Client: A glutamate lies beside a phenylalanine on one helix of my target, a RidA family protein from an unclassified Streptomyces.

The target sequence is: MSGGPVFTSGQGPLDPATNEMPADFAAQATRVLSNLVAVFEAAGSSKDRIVKCTCYLSDRKNFPEFNRVYREFFADCSPLPARTTVVAQLVREGVLVEIDAVAEV

My starting nanobody is: QVQLQESGGGLVQAGGSLRLSCKASGIIVSRDIMTWYRQAPGKERELVALILGRSFTHTVDSVKGRFTISRDNVQNTVYLEMNNLKPEDTAVYYCNAGGVGSPKQYWGQGTQVTVSS

This is the structural model for those sequences.
Amino acid sequence: MSGGPVFTSGQGPLDPATNEMPADFAAQATRVLSNLVAVFEAAGSSKDRIVKCTCYLSDRKNFPEFNRVYREFFADCSPLPARTTVVAQLVREGVLVEIDAVAEV
Amino acid sequence: QVQLQESGGGLVQAGGSLRLSCKASGIIVSRDIMTWYRQAPGKERELVALILGRSFTHTVDSVKGRFTISRDNVQNTVYLEMNNLKPEDTAVYYCNAGGVGSPKQYWGQGTQVTVSS
């Protein structure tokens, strides 16, 4: 029997190899989601095993585009992860989106 | 192993068009985030366009309306159609794959685009 669920810290839009981030919201959102999957894969999980995402946006105006990116990213998953999305002032300058998540192993 | 091979670059007059191709092996382009970057001499590499999922595409403001990213899932190839080219578009263009199912980013060797005035 494997261990229990895996929890991530908040994942930002930084490229882990270069510590750079894109300026555009859609590019940041896709990077955050890919960073989440990379963390879970390193822990022995996968995208289709993610069960919950908590999403933090810096500006509510980005919510419609975030919905499009999120839905497309998880389009091959059934069910989609449960999601809570809120607007928050994020700690690092330039960050427009941050996500933490929980996955089964 | 993952390989990305760009082609389709060259010398073109301002106002002209080029279509870049990125043929992939070792990944499935429809299941990954595929991105075009470019790097002009003495400048940082910058994101140009990306494609993910069934239909989501994004292009940066500086090329919006002129560049279109697309892919052919049968040939496992991603394209960048570049129209109304300007001298400031001169750069090496790189194909990138990464972010789904792997923590690594994969890069092609690049293809040179030179736009003369």

Consultant: Those are the target's E72 and F73, numbering each chain sequentially. Every structure and outcome here is computed from models of the interface, not measured. All mutations are in the nanobody.

Client: Take L52K with G53R, in CDR2. L52 rests against target T30, E72 and F73, while G53 grazes E72.

Consultant: This design underperforms the starting nanobody in silico, and its placement is uncertain. Despite the nearby glutamate, a charge probably suits L52's largely nonpolar surroundings poorly.

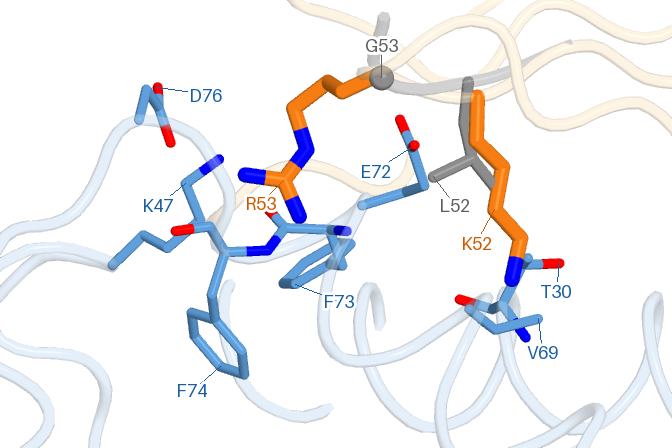
L52K and G53R overlaid on the earlier pose near target T30, E72 and F73, with old side chains gray, new ones orange and target residues blue. These views use one predicted model apiece and draw its polar contacts as dashes; the text goes by what most predictions agree on, which may be fewer bonds.

Client: What about L52N with R54L? Binder R54 touches target A75, and its backbone hydrogen-bonds to E72.

Consultant: Predicted binding is worse, with no reliable pose. Leucine could keep a backbone bond, so I suspect the small, polar asparagine, though neither mutation is isolated.

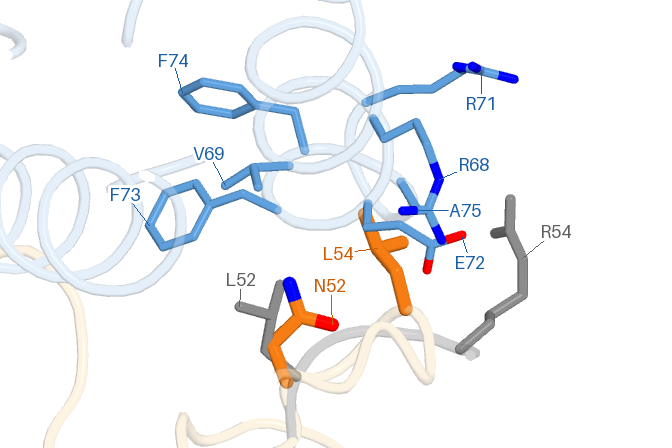
L52N and R54L overlaid on the earlier pose near target E72, F73 and A75.

Client: Next is L50K with S55Q. L50 lies against target A27, and S55 hydrogen-bonds to E72 through backbone and side chain.

Consultant: It also underperforms in silico and finds no dependable position. An alanine offers lysine's charge no partner, which may contribute.

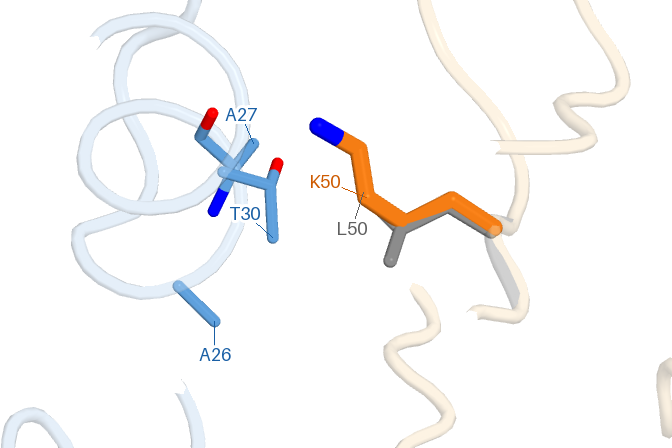
L50K overlaid on the earlier pose near target A26, A27 and T30.

Client: And I33Q with L50S? I33, in CDR1, contacts target T30, close to where L50 meets A27.

Consultant: The pair is predicted to bind worse. There is no trustworthy pose, but making both residues polar plausibly strips nonpolar cover from that helix.

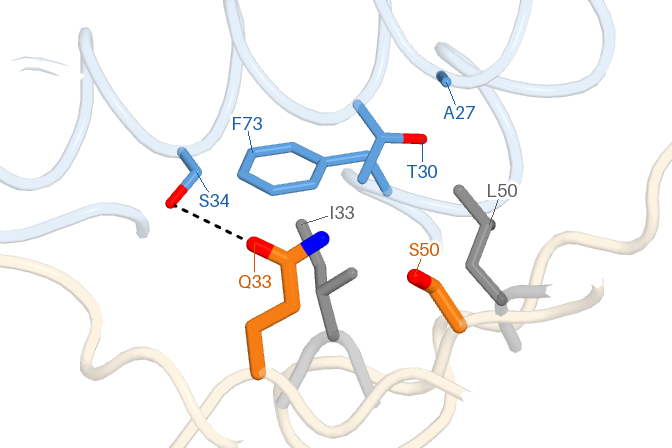
I33Q and L50S near target A27 and T30.

Client: Consider R54I with P103N. R54 has its E72 bond and A75 contact, and P103, in CDR3, only brushes target A38.

Consultant: That underperforms in silico, with no settled placement. Altered loop shapes are possible, but the contacts don't explain it.

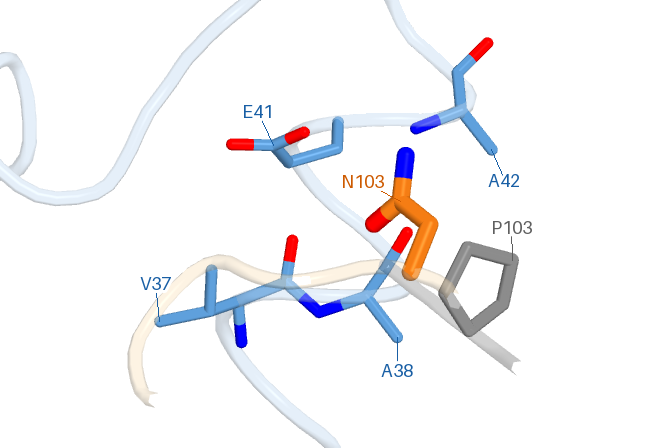
P103N overlaid on the earlier pose near target V37, A38 and E41.

Client: How about L52F with S55R? These replace the leucine against target T30, E72 and F73 and the serine bonded to E72.

Consultant: This design outperforms the start in silico and becomes the current lead. F52 keeps the leucine's partners, while R55 only skims E72. Elsewhere, framework L47 and V60 gain contacts with target A27 and D24 respectively, and binder T57 makes a backbone hydrogen bond to target R68. The larger ring may fill the nonpolar patch better, though the mutations share the credit.

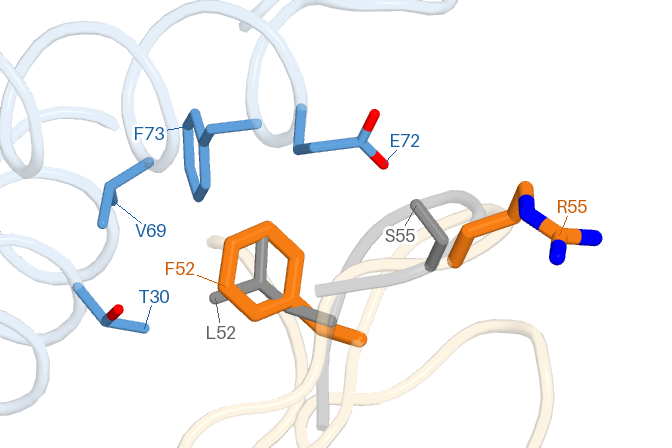
L52F and S55R near target T30, V69, E72 and F73.

Client: From there, I33Y with S102D? I33 leans on target T30, and S102 has faint contact with S34 and A38.

Consultant: It is predicted to bind far worse, and the pose becomes doubtful. Tyrosine may be too bulky, or aspartate may be repelled by the target's nearby E41.

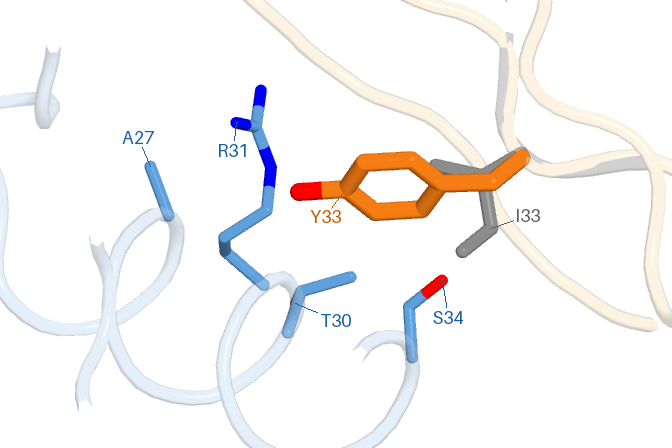
I33Y overlaid on the earlier pose near target T30, R31 and S34.

Client: Then I33S with G101L? Besides I33 on target T30, this changes a glycine that grazes V37, A38 and E41.

Consultant: In silico it underperforms badly, without a credible pose. Serine probably covers less of T30, and leucine may crowd the helix where glycine fits.

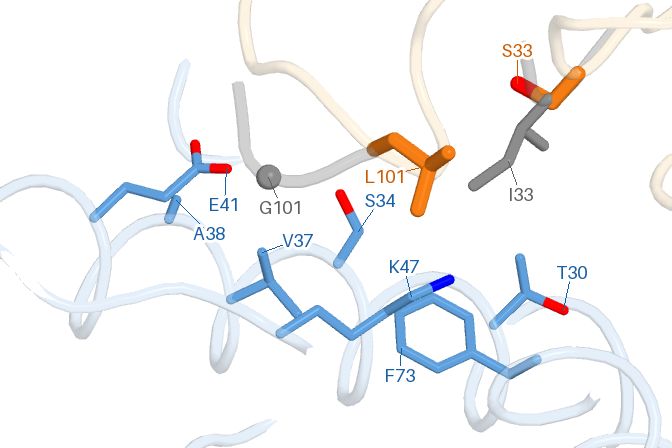
I33S and G101L near target T30, S34, V37, A38 and E41.

Client: What of R31K with F56Y? Binder R31 has no lasting target contact, and F56 lies across target R68, V69 and E72.

Consultant: This is predicted to bind better, so both mutations enter the current lead. Y56 keeps the ring contacts and adds a hydrogen bond to target E65, although T57 loses its bond to R68. Binder K31 stays uninvolved, making the new hydroxyl the likelier cause.

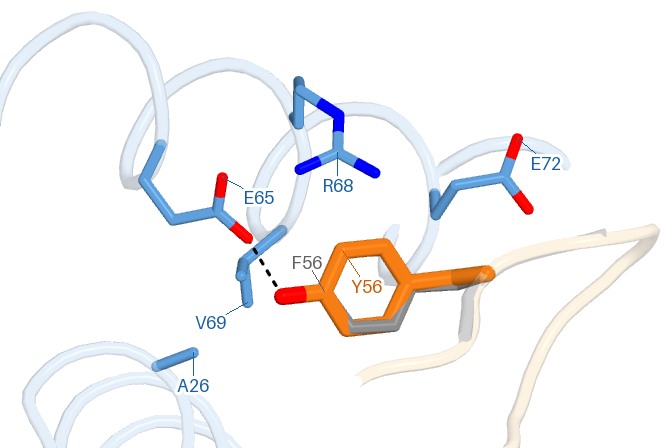
F56Y near target E65, R68, V69 and E72.

Client: Now G98N with K104I, both in CDR3. Neither old residue touches the target consistently.

Consultant: The design outperforms the current lead by a wide margin in silico and replaces it. N98 hydrogen-bonds to target R31, and binder G101 gains a backbone bond to target S34. I104 makes no steady contact. The new bonds probably anchor the loop, though I104 could help indirectly.

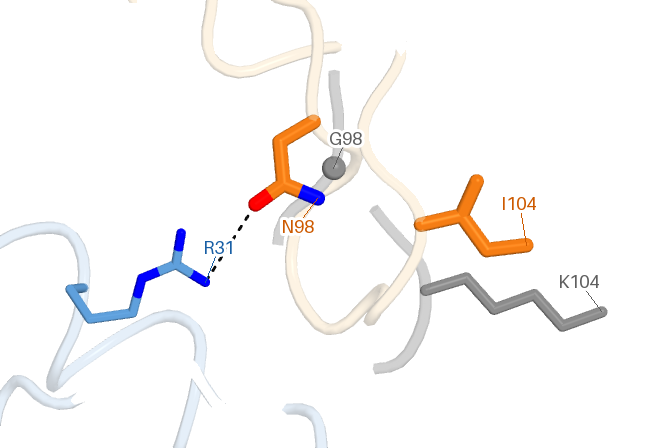
G98N and K104I, with target R31.

Client: Suppose we combine Y56F with G101I. Y56 bonds to target E65 and covers R68, V69 and E72, while G101's backbone bonds to S34.

Consultant: Predicted binding is much worse. F56 keeps the ring contacts, but both hydrogen bonds disappear, I101 merely grazes target E41, and F52 loses a contact it has by now with target V69. New contacts, from N98 to target S34 and P103 to A38, apparently cannot compensate.

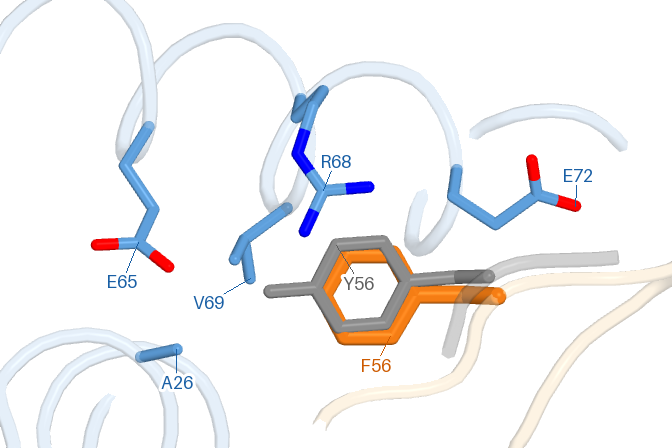
Y56F near target E65, R68, V69 and E72.

Client: And R54I with H58L? R54's backbone bonds to target E72, while H58 bonds to D24 and rests against D24 and A26.

Consultant: It underperforms sharply in silico, leaving the placement unresolved. Leucine cannot replace histidine's bond to the aspartate, but R54I also appears in an earlier losing design, so either could be responsible.

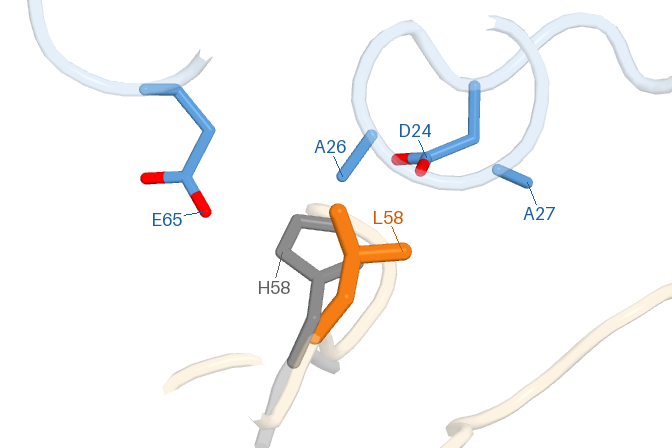
H58L overlaid on the earlier pose near target D24 and A26.

Client: What happens with L50M and Y56V? L50 contacts target A27, and Y56 spans E65, R68, V69 and E72.

Consultant: They are predicted to bind far worse, and no convincing pose emerges. Methionine is a mild change, so valine's lack of both ring and hydroxyl seems the larger cost.

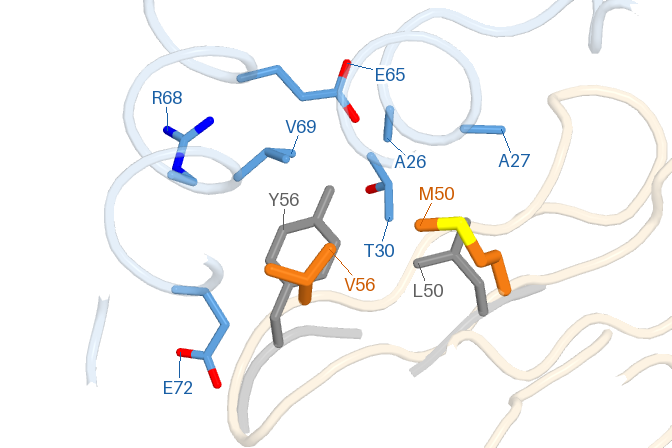
L50M and Y56V near target A27, E65, R68, V69 and E72.

Client: Take R55Y with N98G. In the current lead, R55's backbone bonds to target E72, and N98 bonds to target R31.

Consultant: This underperforms heavily in silico. Y55 preserves the backbone bond, whereas G98 has no steady contact. That points to the asparagine mattering, although losing a positive charge near E72 could also hurt.

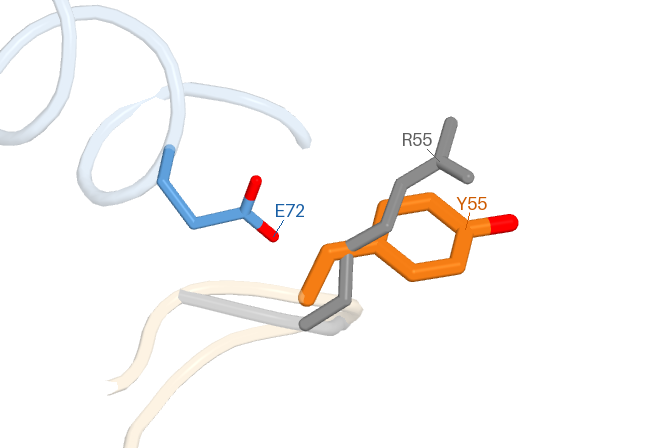
R55Y beside target E72.

Client: How does G53D with Y56L fare? G53 just brushes target E72, and Y56 has its E65 bond and ring contacts.

Consultant: It is predicted to bind much worse, and the nanobody shifts. D53 forms a salt bridge with target K47 and touches F73, while I33 and L50 gain contacts along the target's T30 helix. However, L56 retains only V69 and E72, F52 loses both of those, and binder L47 leaves target A27. The salt bridge seemingly cannot offset the disrupted aromatic packing.

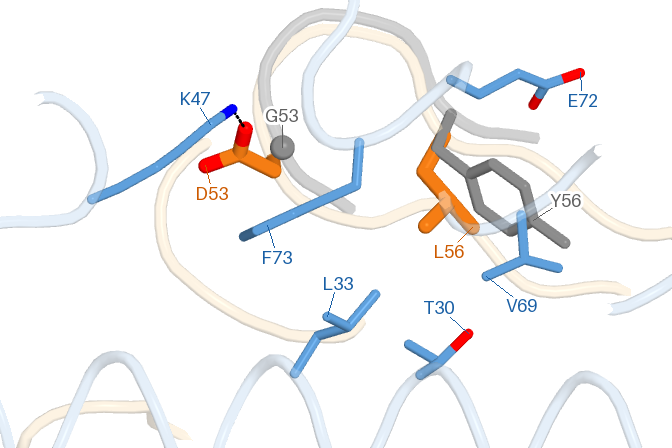
G53D and Y56L near target K47, V69, E72 and F73, with the old binder laid onto the new pose.

Client: And L50Q with F52Y? L50 meets target A27, and F52 nestles among T30, V69, E72 and F73.

Consultant: Here the design greatly underperforms in silico, with no secure pose. Both mutations add polar groups at largely nonpolar contacts, where they may lack partners.

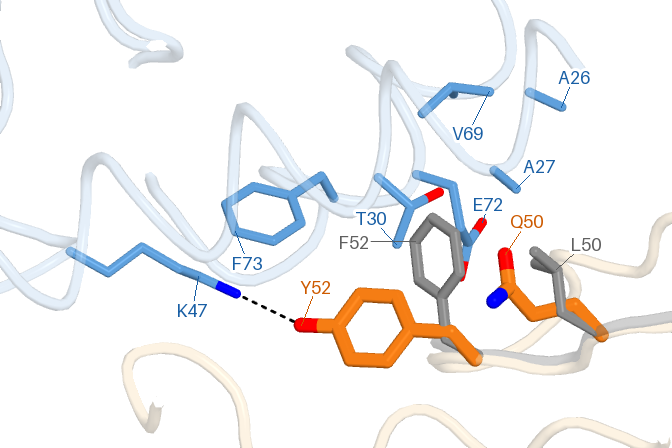
L50Q and F52Y near target A27, T30, V69 and F73.

Client: Which design is best overall?

Consultant: The one carrying R31K, L52F, S55R, F56Y, G98N and K104I. It is predicted to bind far better than the start, with a confidently modelled interface.

Its sequence is: QVQLQESGGGLVQAGGSLRLSCKASGIIVSKDIMTWYRQAPGKERELVALIFGRRYTHTVDSVKGRFTISRDNVQNTVYLEMNNLKPEDTAVYYCNANGVGSPIQYWGQGTQVTVSS

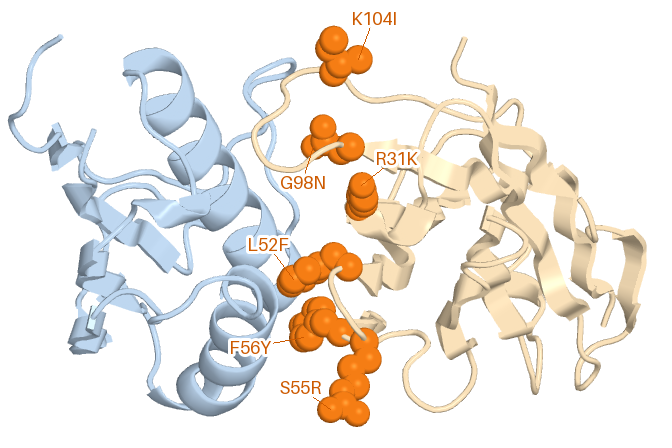
The whole final complex, with the target pale blue, the binder pale orange and side chains that differ from the start as orange spheres.

Client: So what does this target want from a binder?

Consultant: The predictions favor a nonpolar center surrounded by hydrogen bonds. In the center, binder F52 covers target T30, V69 and F73, supported by I33 on T30, L47 and L50 on A27, and V100 on V37 and F73.

Around it, they favor tyrosine at 56 to reach target E65, histidine at 58 for D24, asparagine at 98 for R31, and glycine at 101, whose backbone meets S34. The backbones of binder R54 and R55 hold target E72, and Q105 bonds to target D15.

They disfavor polar or charged replacements at binder positions 33, 50 and 52, losing the ring at 56, and bulk at 101 or a charge at 53. Because the mutations come in pairs, each of these preferences remains an inference.